Q: The target is the bacterial 50S ribosomal protein L30: MSTETKENTPKAQSGSTKTPNLKITLVKSLIGSTQRQRRVAESLGLRRINQSSGHFDTPIIQGMIHKIQHLIKVEMV

The starting design is an 89-residue minibinder: SFEDYVRSVMSESDTREHLNFFYGIGDFAESLVADGLSLEEVRDMVDHDINAYLAQIGEEAGLSAEVVEIMRRESFARKDRIMAELAAQ

A model of the two together, with the target as the first chain:
Amino acid sequence: MSTETKENTPKAQSGSTKTPNLKITLVKSLIGSTQRQRRVAESLGLRRINQSSGHFDTPIIQGMIHKIQHLIKVEMV
Amino acid sequence: SFEDYVRSVMSESDTREHLNFFYGIGDFAESLVADGLSLEEVRDMVDHDINAYLAQIGEEAGLSAEVVEIMRRESFARKDRIMAELAAQ
Repeated sequence: MSTETKENTPKAQSGSTKTPNLKITLVKSLIGSTQRQRRVAESLGLRRINQSSGHFDTPIIQGMIHKIQHLIKVEMV
Repeated sequence: SFEDYVRSVMSESDTREHLNFFYGIGDFAESLVADGLSLEEVRDMVDHDINAYLAQIGEEAGLSAEVVEIMRRESFARKDRIMAELAAQ
């Protein structure tokens, strides 16, 4: 009778983005970027050209994307 | 001047991007040293990014191999001066 105590119902996951649905790839060097922009890229798991990282499509991640839009390619998965 | 040369071989927006990259090498290298990387590690990272960046902009801006080599030599010359300055600290 405790199957719903943790709120793990199928309905709670119907519109879910519980798995990463963005693939973000660093396509330009961080040289020439501000220290802030470099830290944003590192927070997204991007350190080298052509490195990719998976993320959830959340307002926080979208804010980071916008701060370094010129350095990255974003793909929906 | 090198800036005038860059303007002559690519668009205004590509010129701005390249000069931002070129003059940004020092700040990037200094930030890596501040993060605790050795000078050898910093040199390796900067060398990698210079070559990767020049390959990308050479293709995107349609630059000849001669132009890319001039830009490569100038970028590496600047990196060498920055690395020498950091080593003297």

How does it sit on the target?

A: All structures and binding effects here come from computation, not experiment. The binder uses helices 2 and 3. On helix 2, Phe21 lies against target Ser29 and Ile31, and Phe28 against target Leu30, Ile31 and Arg38. Binder Asn20 hydrogen-bonds to the backbone of target Gly32. Binder Glu17 and Asp35 form salt bridges with target Lys28 and Arg39, respectively, though Asp35 is also near the like-charged target Glu42. On helix 3, Asp49 hydrogen-bonds to target Ser29, and Gln56 to the backbone of target Val27.

Q: What does M45I, in helix 3, do?

A: Predicted affinity increases greatly. Methionine only grazes target Arg48, whereas isoleucine packs against it, and binder Asp49 gains contact with that arginine and a hydrogen bond to the backbone of target Ile49. The shorter, branched side chain may let the helix settle closer. This becomes the best design so far.

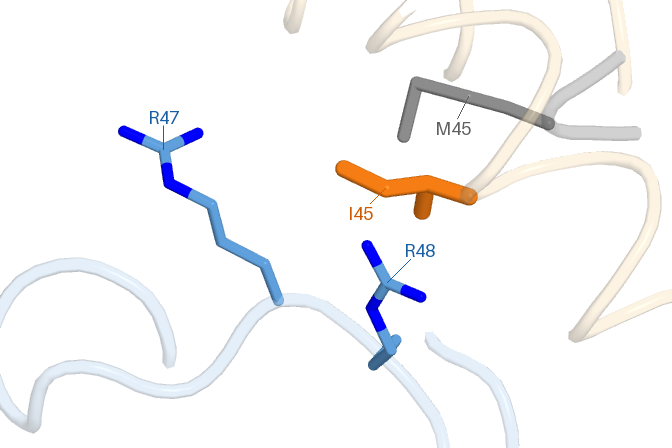
M45I beside target Arg47 and Arg48, with the old side chain gray, the new one orange and target residues blue. These views use one predicted model apiece and draw its polar contacts as dashes; the text counts only contacts that most of the models share.

Q: And D49Q, a turn along that helix?

A: It ranks far lower, so Asp49 stays. Glutamine still bonds to target Ser29, but trades the backbone bond at target Ile49 for others at Leu30 and Arg47. Binder His48 and Gln56 also lose their bonds to the target backbone. The longer side chain seems to make its new contacts at its neighbors' expense.

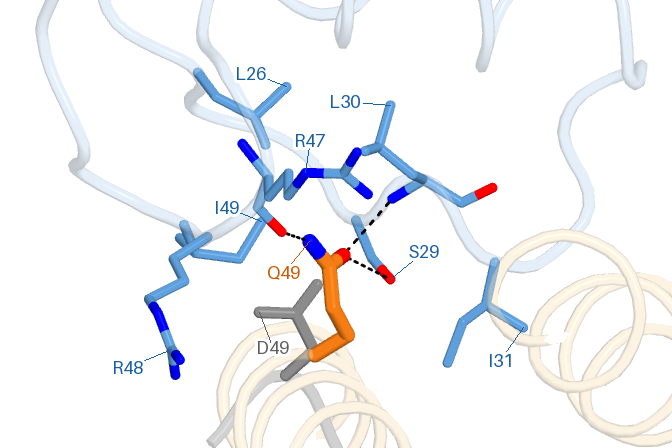
D49Q with target residues including Ser29, Leu30, Arg47 and Ile49.

Q: How does H48R, also in helix 3, fare?

A: It is predicted to impair binding severely and is dropped. Binder His48 rests against target Arg48 and hydrogen-bonds to the backbone of target Ile49. The variant has no reliably predicted placement, so repulsion between the two arginines is only a plausible explanation.

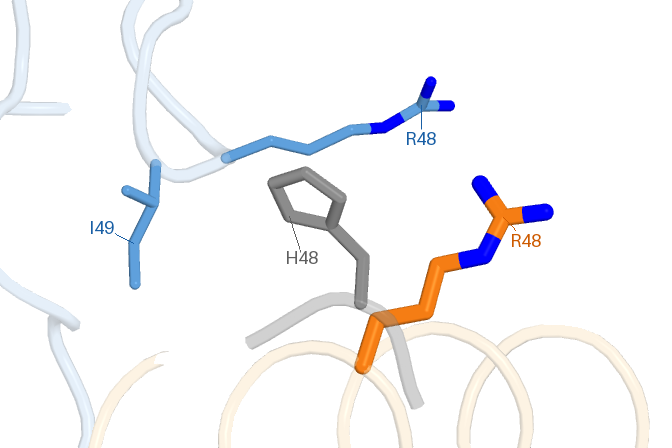
H48R beside target Arg48 and Ile49.

Q: What about A52L, further along helix 3?

A: Predicted affinity increases. Both alanine and leucine touch target Ile49, but leucine probably covers more of that hydrophobic side chain. The best design so far now carries M45I and A52L.

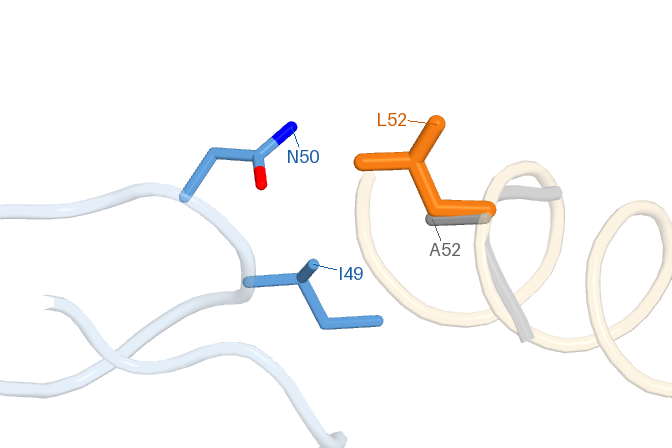
A52L near target Ile49 and Asn50.

Q: In helix 2, what happens with D35H?

A: The variant ranks lower and is set aside. In the best design so far, binder Asp35 forms a salt bridge with target Arg47. Histidine instead touches and hydrogen-bonds to target Glu42, which apparently does not make up for removing a negative charge near the target's arginines.

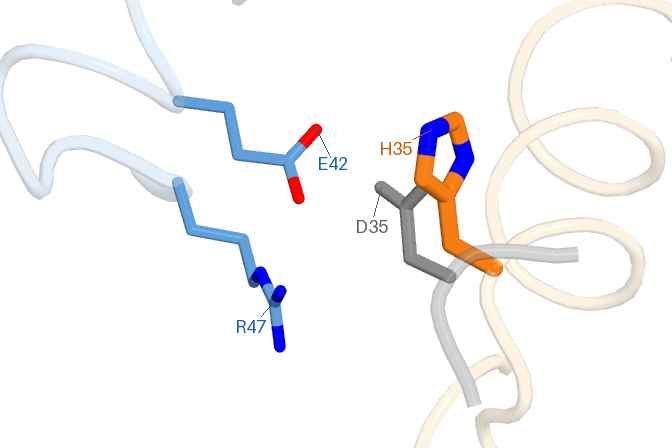
D35H with target Glu42 and Arg47.

Q: Back in helix 3, what does D49F do?

A: Predicted affinity decreases sharply. Aspartate hydrogen-bonds to target Ser29 and the backbone of target Ile49, while the variant cannot be placed with confidence. A phenyl ring cannot make those bonds and may be too bulky here.

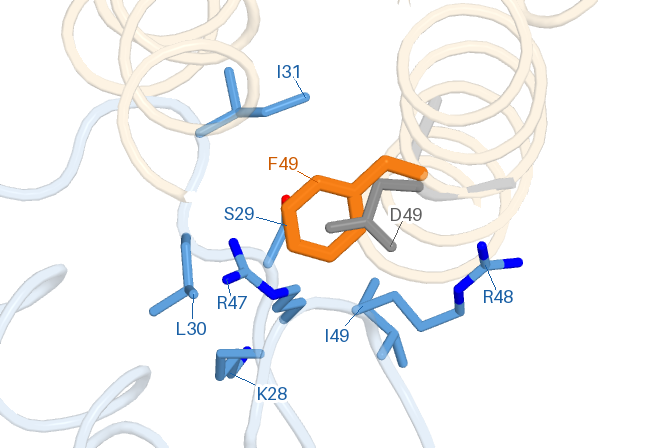
D49F laid onto the earlier design's pose, near target Ser29, Arg48 and Ile49.

Q: And D49N at the same position?

A: It too ranks far lower, with no dependable bound arrangement. Asparagine is about the size of aspartate, so bulk alone is an unlikely cause. All three replacements remove the carboxylate, suggesting that its charge and hydrogen-bond acceptors matter between target Ser29, Arg48 and Ile49. The binder keeps Asp49.

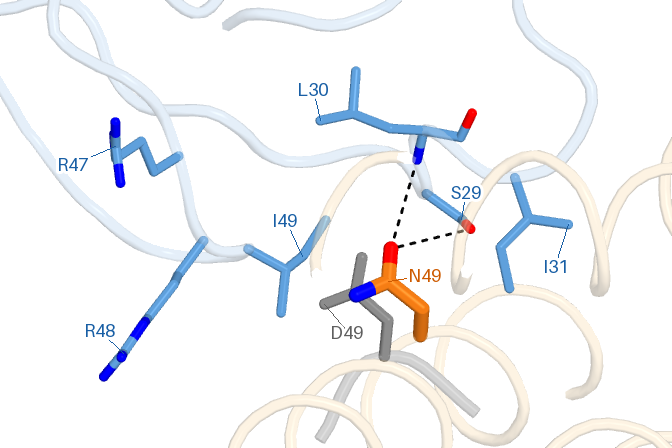
D49N with target residues including Ser29, Arg48 and Ile49.

Q: How does L52F compare with the best design so far?

A: It is predicted to diminish binding, so Leu52 remains. Phenylalanine still contacts target Ile49, but binder His48 exchanges its backbone hydrogen bond to that residue for simple packing, and both it and binder Asp49 lose contact with target Arg48. The rigid ring may nudge helix 3 out of position.

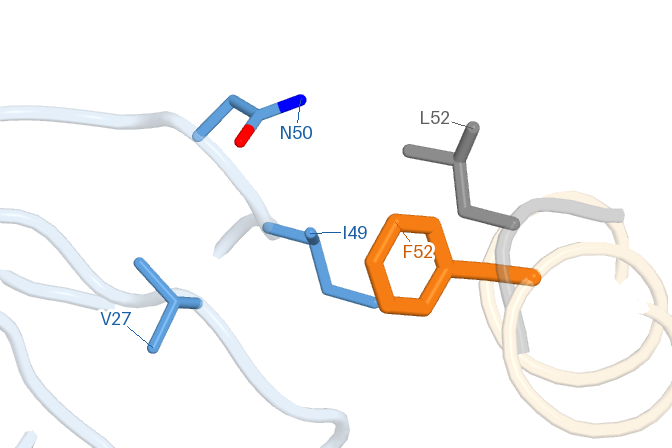
L52F near target Val27, Ile49 and Asn50.

Q: What comes of H48W?

A: Predicted affinity decreases greatly, and the histidine stays. Tryptophan preserves the packing against target Arg48 and the bond to the backbone of target Ile49. The losses lie elsewhere: binder Asp49 parts from target Arg48, and binder Glu60 loses a salt bridge with target Lys28. Fitting the larger ring may shift the helix.

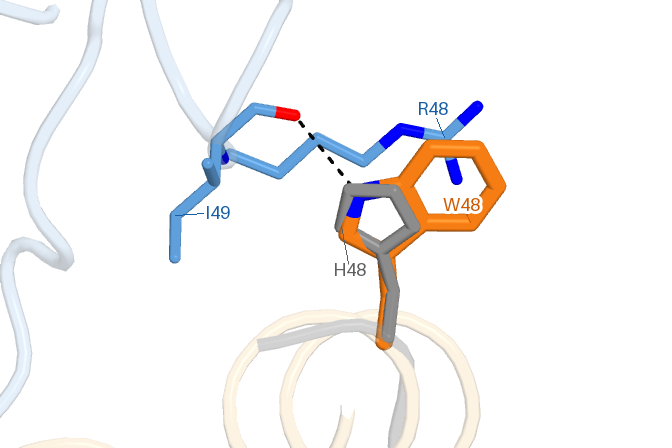
H48W beside target Arg48 and Ile49.

Q: What about F21Y, which adds a hydroxyl in helix 2?

A: It ranks lower and is not kept. In the best design so far, Phe21 contacts target Ile31; tyrosine touches target Ser29 as well. Binder Ile25 and Asp49 also gain contact with target Ile31, but Asp49 loses its packing against target Arg48 and its bond to the backbone of target Ile49. Disturbing that aspartate may outweigh the extra packing.

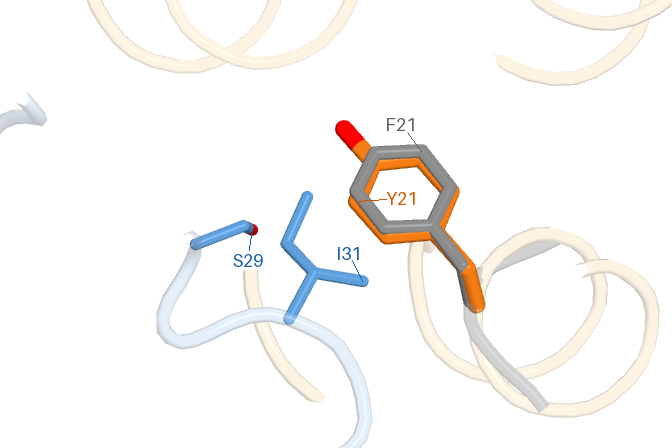
F21Y with target Ser29 and Ile31.

Q: And F21M?

A: This mutation is predicted to impair binding severely, and the variant's position on the target is uncertain. Methionine is hydrophobic but flexible, and probably cannot replace the flat surface that phenylalanine presents to target Ile31. Together with the tyrosine result, this suggests a preference for a nonpolar ring, and Phe21 stays.

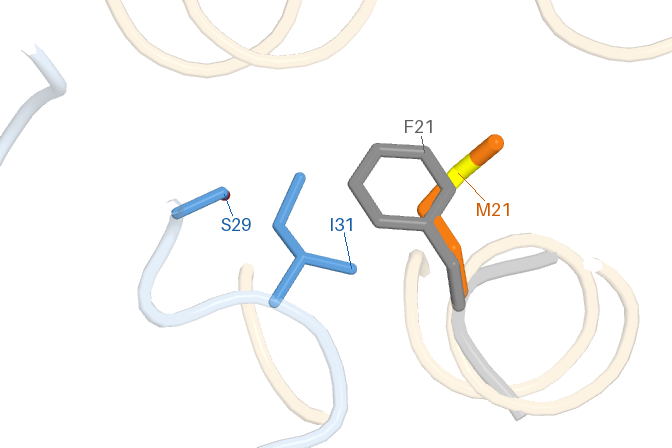
F21M laid onto the earlier design's pose, beside target Ser29 and Ile31.

Q: What does I45Y do in helix 3?

A: The variant ranks far lower, so Ile45 is retained. Isoleucine at this stage contacts target Arg47 and Arg48, whereas tyrosine contacts only the latter. Binder Glu17 gains a salt bridge with target Lys28, but binder Asp35 loses its bridge to target Arg47, and binder Asn20 and His48 lose their bonds to the target backbone. Like methionine, tyrosine may be too long for a close fit.

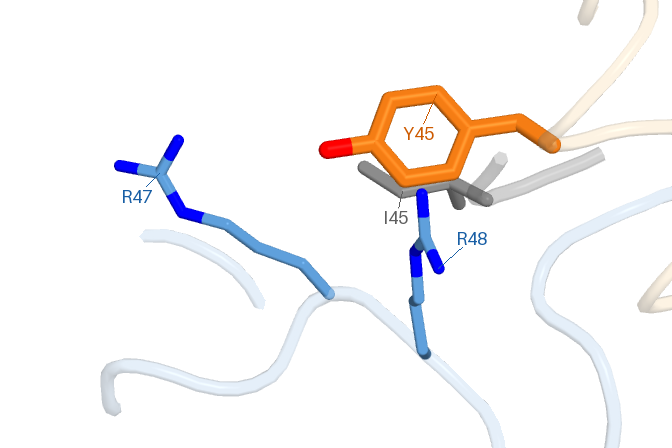
I45Y beside target Arg47 and Arg48.

Q: How does F28A, in helix 2, turn out?

A: Predicted affinity decreases steeply, and the mutation is discarded. Binder Phe28 spans target Leu30, Ile31 and Arg38; with alanine, no convincing complex emerges. A lone methyl group presumably leaves that patch uncovered.

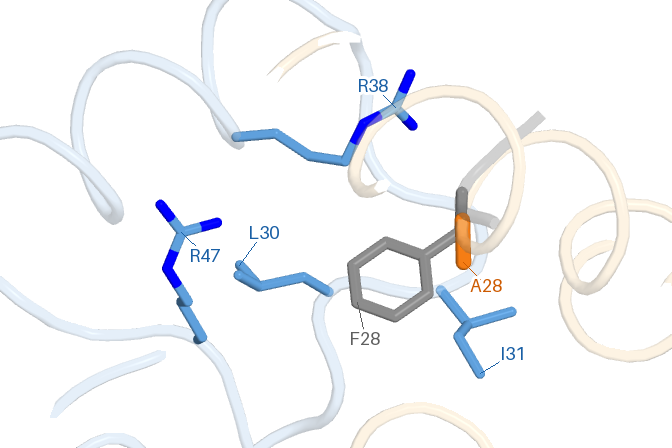
F28A laid onto the earlier design's pose, with target Leu30, Ile31, Arg38 and Arg47.

Q: What about G24N, a turn earlier?

A: Predicted affinity is essentially unchanged, so Gly24 stays. Glycine only brushes target Ile31 and Gly32, while asparagine packs against Gly32. There appears to be room for a side chain, but the contact may only repay the cost of taking a polar group out of water.

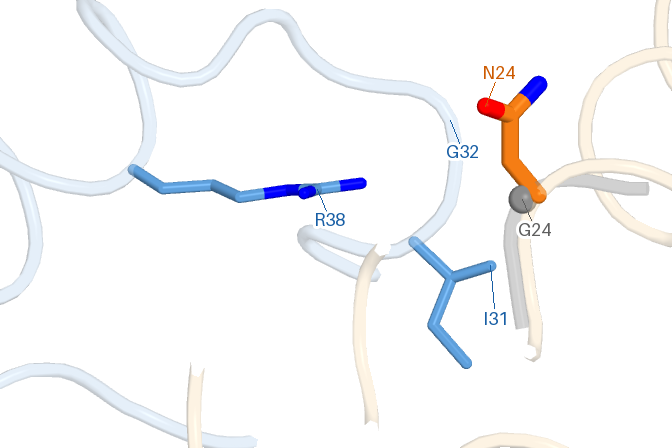
G24N near target Ile31, Gly32 and Arg38.

Q: And N20Q, on the same helix?

A: It ranks about the same and is not carried forward. Asparagine hydrogen-bonds to the backbone of target Gly32, which the longer glutamine hardly contacts. That bond seems to contribute little, perhaps because water can replace it.

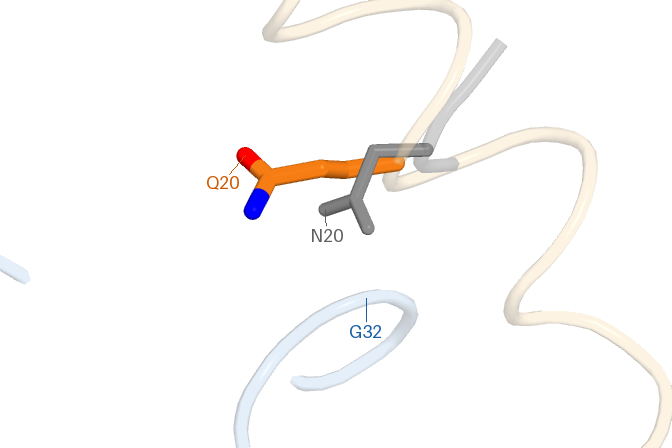
N20Q beside target Gly32.

Q: What happens with I25M, also in helix 2?

A: It is predicted to boost binding and joins the best design so far. Both side chains make only glancing contact with target Ile31. Binder Glu17 gains a salt bridge with target Lys28, while binder Asn20 loses its bond to target Gly32. The same exchange occurs with I45Y, so the contacts do not clearly explain the gain.

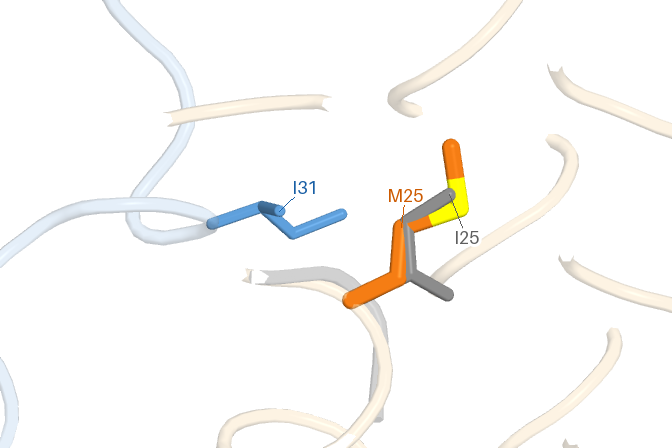
I25M beside target Ile31.

Q: What does M71F do in helix 4?

A: Predicted affinity stays about level, and Met71 is kept. Neither side chain has a consistent contact with the target. Binder Ile45 picks up contact with target Arg47, without evident benefit.

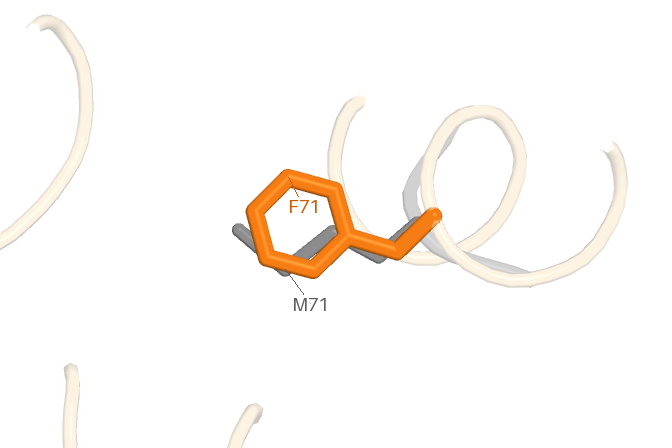
M71F, with no target residue close enough to be drawn.

Q: Which design is best overall?

A: The one combining M45I, A52L and I25M, which ranks far higher than the start and has a confidently predicted interface: SFEDYVRSVMSESDTREHLNFFYGMGDFAESLVADGLSLEEVRDIVDHDINLYLAQIGEEAGLSAEVVEIMRRESFARKDRIMAELAAQ

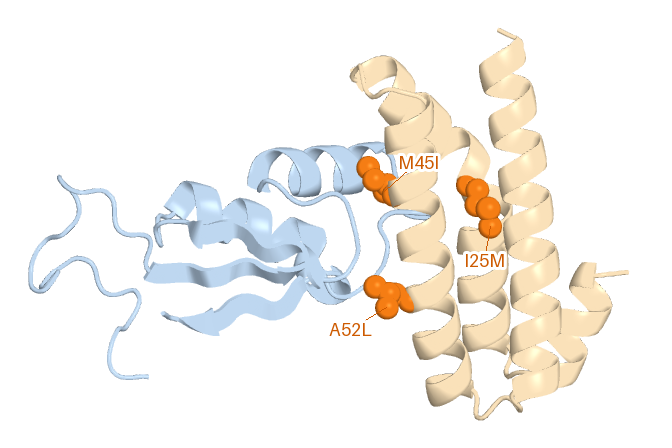
The whole final complex, with the target pale blue, the binder pale orange and the side chains changed by I25M, M45I and A52L as orange spheres.

Q: What does this target want from a binder?

A: The predictions favor hydrophobic packing and precise hydrogen bonding along two target loops, Val27 to Gly32 and Arg47 to Ile49. On binder helix 2, they favor phenylalanines at 21 and 28, both against target Ile31. On helix 3, they favor a compact, branched Ile45 against target Arg48, and a medium-sized aliphatic Leu52 against target Ile49. Between these, binder His48 bonds to the backbone of target Ile49, and the short, acidic binder Asp49 links both loops.

Around this core, binder acids meet the target's positive charges: Glu17 and Glu60 pair with target Lys28, and Asp35 with target Arg39 in the final design. Methionine is favored over isoleucine at binder position 25 for unclear reasons, while positions 20, 24 and 71 each tolerate the one mutation tried.

The predictions disfavor removing either phenyl ring, adding a hydroxyl at 21, giving up the acid at 35 or 49, and placing larger side chains at 45, 48 or 52. A mutation that keeps or adds contacts of its own can still rank lower, often alongside lost contacts at binder His48 or Asp49.